The target is the HTH merR-type domain of the transcriptional regulator SkgA from Caulobacter vibrioides.

Target sequence: VYTVKQMARLSGVSVRALHHYDAIGLLKPRAVGANGYRYYDRQDLLRLQQILFHRALETPLKDIQAALDQ

Starting nanobody (VHH), numbered sequentially along the chain rather than by an antibody scheme: EVQLLESGGGEVQPGGSLRLSCAASGFTVSTSEMSWYRQAPGKQREWVSTIDSGGRTSYAESVKGRFTISRDNAKNTLYLQMSSLRAEDTAVYYCATYKRDIIGGTPVPTGYWGQGTLVTVKP

Computed backbone of the complex, before any changes:
């Protein structure tokens, strides 16, 4: 289980980017704890790595969503 | 050192077929996420297809049912089988992958591209 800060550190993205991915539905947290913190699991980390793959190749976010949702 | 070399492009009639190849070195294709992209003159580069490390495939809607991504682990090579080609498929096709590089202690995903291979579908 990872917090948003741990996800950002492990993946090299900002917390703001993770909040953006949550807001547009590209990467939703697995759970939101009683403290309000977003939590992610290992499957979420793997999905983030795929998002970053497409981002490193300058793929528009909507195309990334289409690729990952198939 | 990651290197990607596309081949197999050429001129083809509408409705025709081509198979593109991407010979890879410096990493293992069978355990890597790899993609095909294309860029037509005057247009943005667009995603075509991806095969993930577990072998799952995905396709852009414009090519679904006509193109097939695959790989040959023994040859360390990625393929794109294209069929039912149309004029709008004319483009330079690129294979791509990424690796995580450490920059200042921070992992940064870095994209790697081949040089491209031109596919021309004649009018």
């Amino acid at each position: 289980v990872y917090t948003v800060k741990q996800m950002a550190r492990l993946s090299g993205v900002s917390v703001r980017a993770l909040h953006h991915y949550d807001a547009i539905g590209l990467l939703k947290p697995r759970a939101v704890g009683a403290n309000g913190y977003r939590y992610y699991d290992r499957q979420d980390l793997l999905r983030l790595q795929q998002i970053l793959f497409h981002r490193a190749l300058e793929t528009p976010l909507k195309d990334i969503q289409a690729a990952l949702d198939q | 050192e990651v290197q990607l070399l596309e081949s197999g492009g050429g001129e083809v009639q509408p409705g025709g077929s081509l198979r593109l190849s991407c010979a890879a070195s410096g990493f293992t294709v069978s355990t890597s996420e790899m993609s095909w992209y294309r860029q037509a003159p005057g247009k943005q580069r667009e995603w075509v297809s991806t095969i993930d490390s577990g072998g799952r495939t995905s396709y852009a809607e414009s090519v679904k049912g006509r193109f097939t991504i695959s790989r040959d682990n023994a040859k360390n090579t990625l393929y794109l089988q294209m069929s039912s080609l149309r004029a709008e498929d004319t483009a330079v096709y690129y294979c791509a992958t990424y690796k995580r590089d450490i920059i200042g202690g921070t992992p940064v995903p870095t994209g790697y591209w081949g040089q491209g291979t031109l596919v021309t579908v004649k009018p």

Every structure and every verdict on binding here is a computed prediction, not a measurement.

The first mutant, Y59N, is expected to be just as poor a binder as the starting design, which serves as the reference. The substitution trades a large aromatic side chain in CDR2 for a small polar amide. Neither version settles into a reliable position on the target, so there are no contacts to compare, and Tyr59 stays.

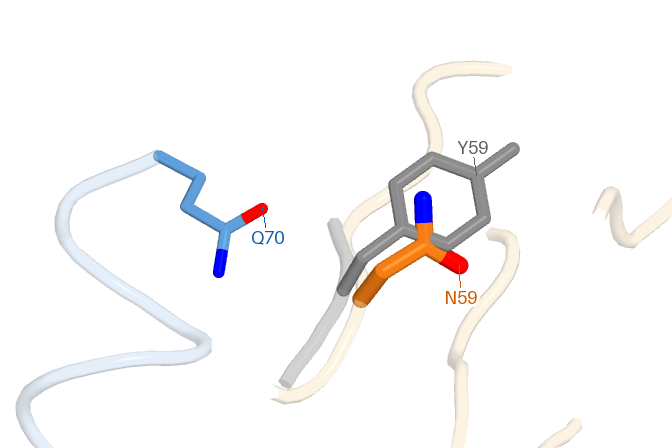
Y59N is shown near target Gln70, with the old side chain in gray, the new one in orange and the target residue in blue. Here and below, any dashes link polar atoms that lie close in one sampled model; a bond that most other predictions lack is treated as absent in the text.

S35F+Y98M leaves the expected binding as weak as that of the reference. It puts an aromatic ring in place of the small Ser35 in CDR1, and a flexible thioether in place of the Tyr98 ring in CDR3. The nanobody still has no well-defined placement, and neither substitution is carried forward.

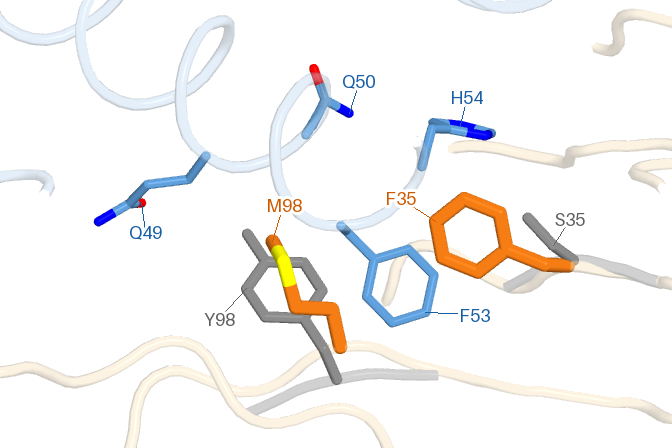
S35F+Y98M is shown with target Gln49, Gln50, Phe53 and His54, the old binder superimposed on the new pose.

With S35M+A96L, the nanobody is expected to be an equally poor binder. Ser35 in CDR1 and Ala96 in CDR3 both give way to larger hydrophobic residues. Such side chains can help when they have a matching surface to bury against, but no dependable complex emerges here. The starting design remains the reference.

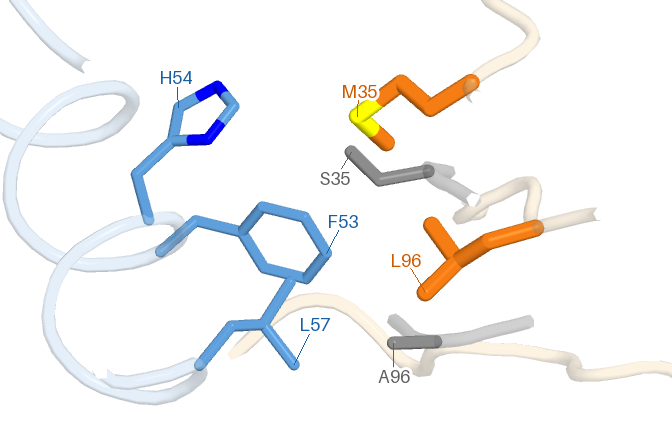
S35M+A96L is drawn beside target Phe53, His54 and Leu57.

R56M+Y112F is expected to bind about as well as the reference. The first substitution removes a positive charge from CDR2, and the second removes a hydroxyl from a CDR3 ring. The placement is uncertain both before and after, so the result says little about either position, and the pair is set aside.

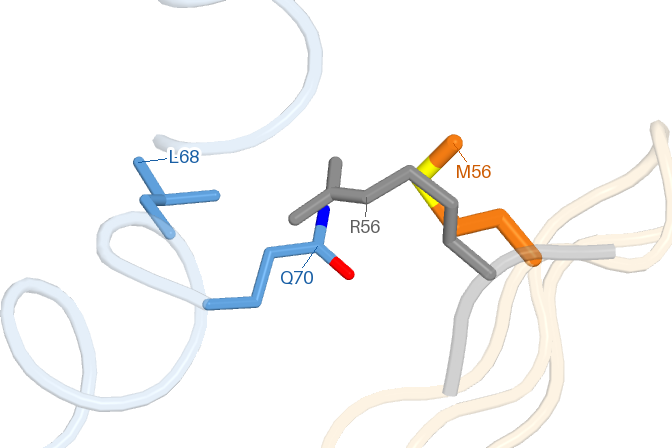
R56M appears with target Leu68 and Gln70.

For Y59Q+Y98F, the expectation is a binder as poor as the reference. Tyr59 in CDR2 becomes an amide one carbon longer than the asparagine tried earlier, while Tyr98 in CDR3 keeps its ring and loses its hydroxyl. No convincing binding mode results, and both tyrosines are retained.

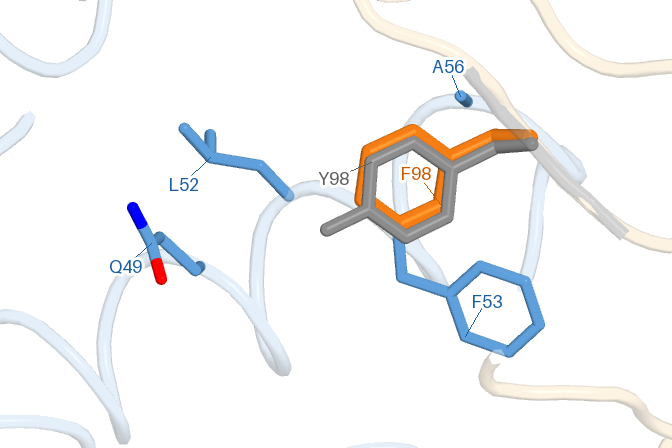
Y98F is shown with target Gln49, Leu52, Phe53 and Ala56.

The P109N mutant is expected to be a stronger binder than the reference. The nanobody now takes up a defined position, in which Asn109 of CDR3 just grazes the helical target residues Leu52, Phe53 and Ala56. Elsewhere, binder Glu33 and Tyr98 lie against target Phe53, and binder Ser58 meets target Ala67 and Gln70.

The contacts of Asn109 seem too faint to explain the gain on their own. Proline restricts the backbone and has no amide hydrogen to donate, so a plausible inference is that replacing it lets CDR3 adopt a shape that fits the target. This mutant becomes the reference.

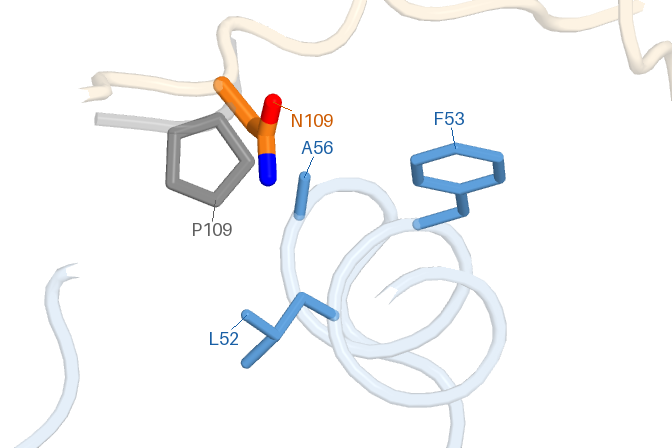
P109N is drawn next to target Leu52, Phe53 and Ala56.

E33S+S58N gives what is expected to be a weaker binder. In the reference, Glu33 of CDR1 rests on target Phe53, and Ser58 of CDR2 sits against target Ala67 and Gln70. The mutant has no reliable placement at all. Serine may be too short to cover the phenyl ring as the methylene groups of glutamate can, or asparagine may fit poorly at position 58. The two effects cannot be separated, and the reference is unchanged.

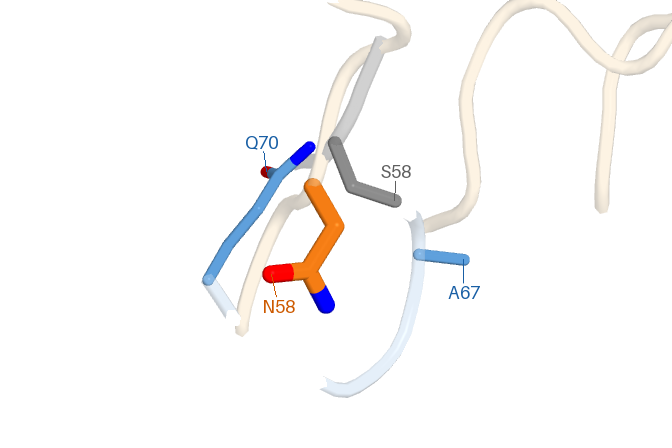
S58N is seen alongside target Ala67 and Gln70.

S32Y+N109P is expected to bind more weakly than the reference. Ser32 in CDR1 has no consistent contact with the target, and Asn109 only brushes target Leu52, Phe53 and Ala56, yet replacing them leaves the complex ill-defined. The return of proline is the likelier cause, since it undoes the one substitution separating the reference from the start. An effect of the bulky Tyr32 cannot be excluded, and neither change is kept.

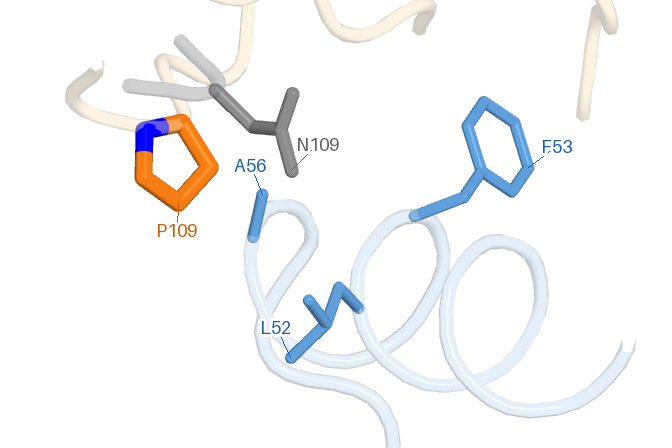
N109P is shown with target Leu52, Phe53 and Ala56.

From D101N+N109P, a weaker binder is expected as well. The first substitution neutralizes Asp101, a CDR3 residue with no stable partner on the target. The second again replaces Asn109, and the defined binding mode again disappears. Two mutants that share only the restored proline behave alike, which supports the idea that it hinders the loop. Asp101 and Asn109 both stay.

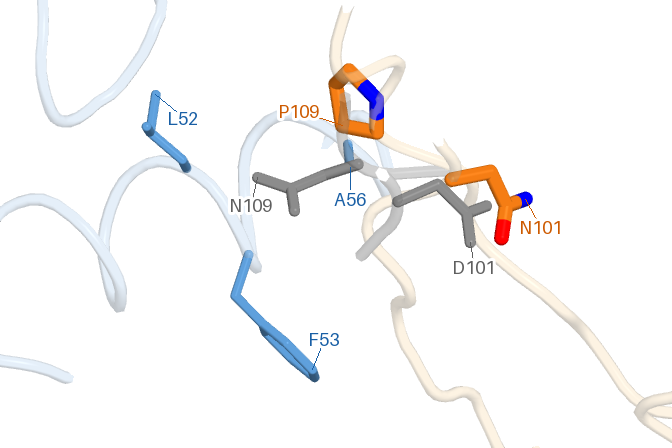
D101N+N109P is drawn with target Leu52, Phe53 and Ala56.

The S58V+Y59Q mutant is expected to be a weaker binder than the reference. Before the change, these CDR2 neighbors hold the end of the target chain: Ser58 lies against target Ala67 and Gln70, and the backbone of Tyr59 hydrogen-bonds to that same glutamine. Afterwards, the nanobody cannot be placed with confidence.

Valine removes a hydroxyl and adds a branch next to the backbone. Glutamine could in principle keep a backbone hydrogen bond, but the tyrosine ring may help hold this stretch in position. Either substitution could be responsible, and both are dropped.

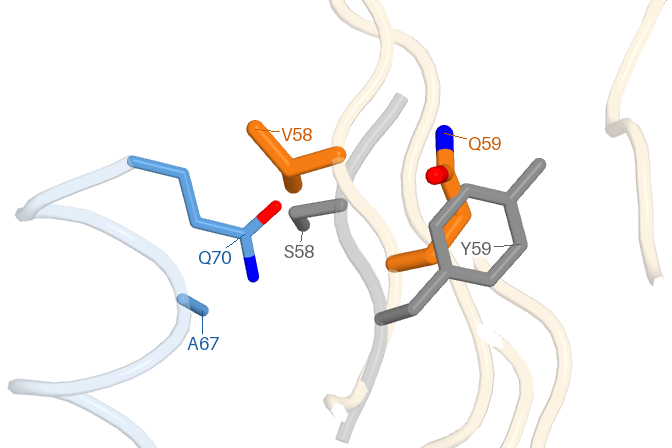
S58V+Y59Q appears beside target Ala67 and Gln70.

With S58T+Y98M, the nanobody is expected to be a stronger binder. Thr58 in CDR2 touches target Ala67 and Gln70 just as serine does, keeping the hydroxyl and adding a methyl group. In CDR3, Met98 preserves the contact that tyrosine makes with target Phe53 and also reaches target Ala56.

A flexible, nonpolar methionine may follow this hydrophobic helix face more closely than a rigid ring, although the gain cannot be assigned to either substitution alone. Y98M brings no benefit in the earlier mutant with Phe35 and Pro109, so any value it has seems to depend on its surroundings. Both substitutions join Asn109 in the new reference.

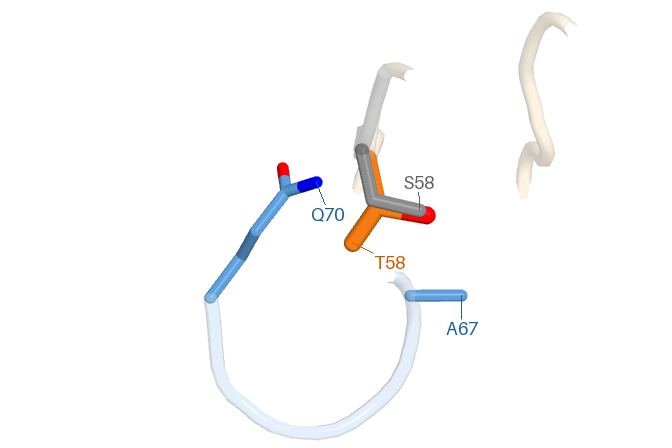
S58T is shown next to target Ala67 and Gln70.

E33M+P107I is expected to make a stronger binder than that reference. Where Glu33 in CDR1 contacts only target Phe53, Met33 lies against both Phe53 and Gln50. Methionine has a similar reach without the charge, which probably makes it easier to bury beside an aromatic ring.

In CDR3, Pro107 touches target Ser11 and Gly12, where a helix gives way to a loop, and Ile107 keeps only the Gly12 contact. The contacts therefore point toward Met33, but removing the proline could also relax CDR3, and neither substitution is tested alone. The pair is carried forward into the reference.

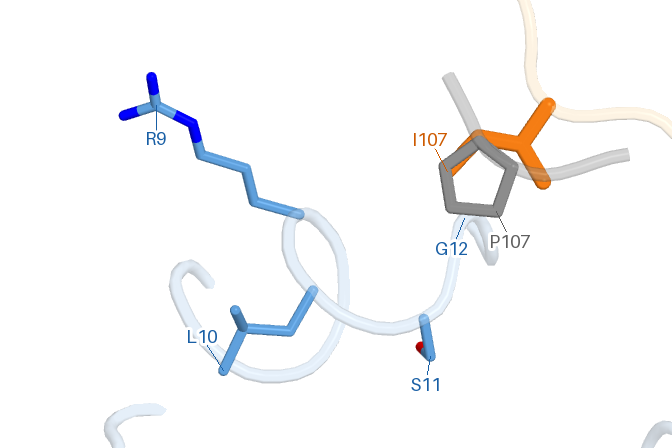
P107I is drawn with target Arg9, Leu10, Ser11 and Gly12.

For S35Y+R100Q, the expectation is a much weaker binder. Ser35 in CDR1 touches target Phe53, and the far larger Tyr35 extends to target His54 and Leu57 as well. In CDR3, Arg100 hydrogen-bonds to the backbone of target Leu10 and rests against Ser11. Gln100 leaves that patch, instead hydrogen-bonding to target Gln49 and touching Phe53.

The changes spread beyond the substituted positions. Binder Thr106 gains a hydrogen bond to the backbone of target Arg9. Binder Ile107 leaves target Gly12, forms a backbone-to-backbone hydrogen bond with target Leu10 and meets target Gln49. Meanwhile, binder Met33 loses target Gln50, and framework Trp47 loses target Asp63.

New contacts evidently do not guarantee a better predicted interface. One reading is that tyrosine crowds the target helix while the loss of arginine releases an anchor for CDR3, shifting the whole fit. The share of each is unknown, and the reference stands.

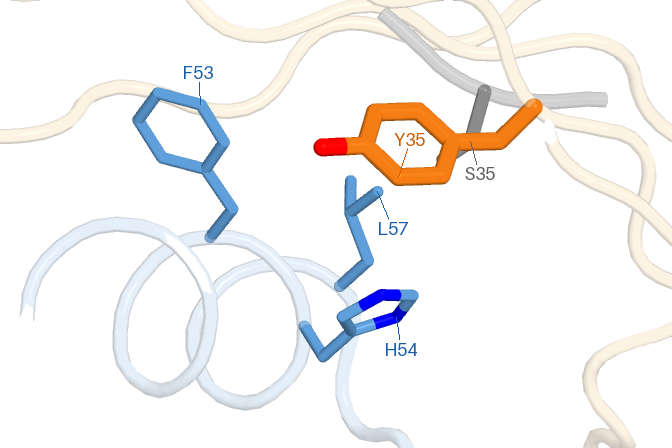
S35Y is seen with target Phe53, His54 and Leu57.

M33I+G54S is expected to be a weaker binder than the reference. Ile33 in CDR1 touches the same target residues as methionine, Gln50 and Phe53, and position 54 in CDR2 makes no lasting contact as either glycine or serine. Binder Asp52 even gains a hydrogen bond to target Gln50, and binder Ile107 picks up target Ser11.

These contacts do not account for the decline. Branched isoleucine may fit less snugly than methionine, or the CDR2 turn may need the backbone freedom of glycine. Neither substitution is adopted.

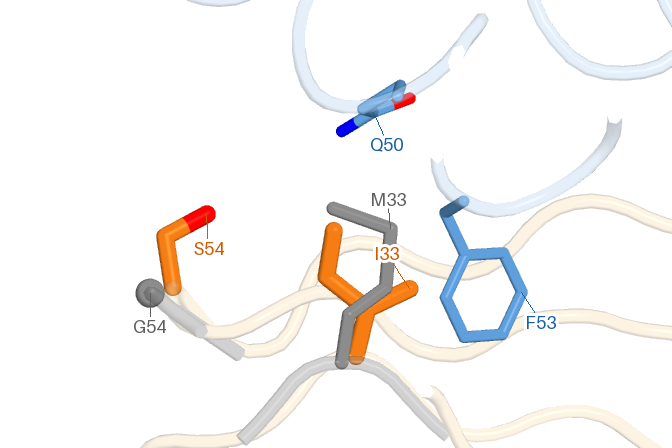
M33I+G54S is shown with target Gln50 and Phe53.

The best design overall carries E33M+S58T+Y98M+P107I+P109N. It is expected to be a much stronger binder than the starting nanobody, and its interface is predicted with moderate confidence.

Final sequence: EVQLLESGGGEVQPGGSLRLSCAASGFTVSTSMMSWYRQAPGKQREWVSTIDSGGRTTYAESVKGRFTISRDNAKNTLYLQMSSLRAEDTAVYYCATMKRDIIGGTIVNTGYWGQGTLVTVKP

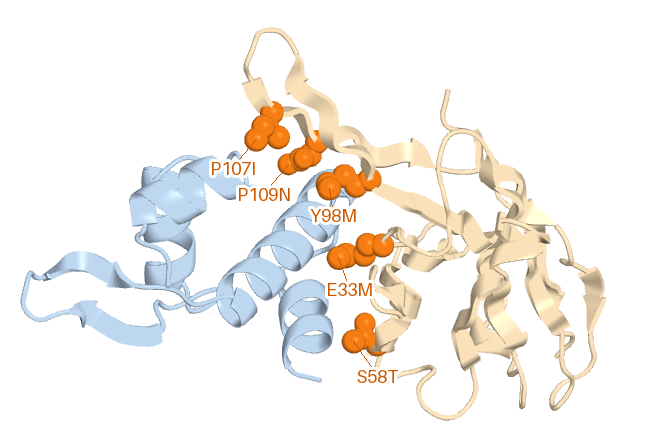
The whole final complex is shown with the target in pale blue, the binder in pale orange and the side chains that differ from the start as orange spheres.

The predictions favor a binder that covers the helical target surface around Phe53, Ala56 and Leu57 with adaptable, mostly nonpolar side chains. Methionine suits binder positions 33 and 98, where both residues meet target Phe53, the former also reaching Gln50 and the latter Ala56. The small binder Ser35 sits against the same ring, while binder Ala96, Tyr37 and Trp113 gather around target Leu57.

The framework contributes further contacts, though no mutant tests them. Binder Tyr37 touches and hydrogen-bonds to target Thr59, binder Arg45 forms a salt bridge with target Glu58, and binder Trp47 lies across target His54, Asp63 and Ala67.

Around this core, the favored design relies largely on polar groups. Target Gln70 is held by CDR2, with Arg56 bonding to its backbone, Tyr59 contributing a backbone hydrogen bond, and a small hydroxyl-bearing residue, here Thr58, resting against it. In CDR3, Arg100 reaches the backbone of target Leu10 and Ile107 covers target Gly12. Asparagine in place of proline at binder position 109 is the only substitution shown to improve predicted binding by itself, probably through loop shape.

The predictions argue most clearly against proline at 109. With less certainty, because the evidence comes from paired substitutions, they also disfavor serine or isoleucine at 33, asparagine or valine at 58, the loss of Tyr59 or Gly54, and especially a bulky ring at 35 combined with the loss of Arg100.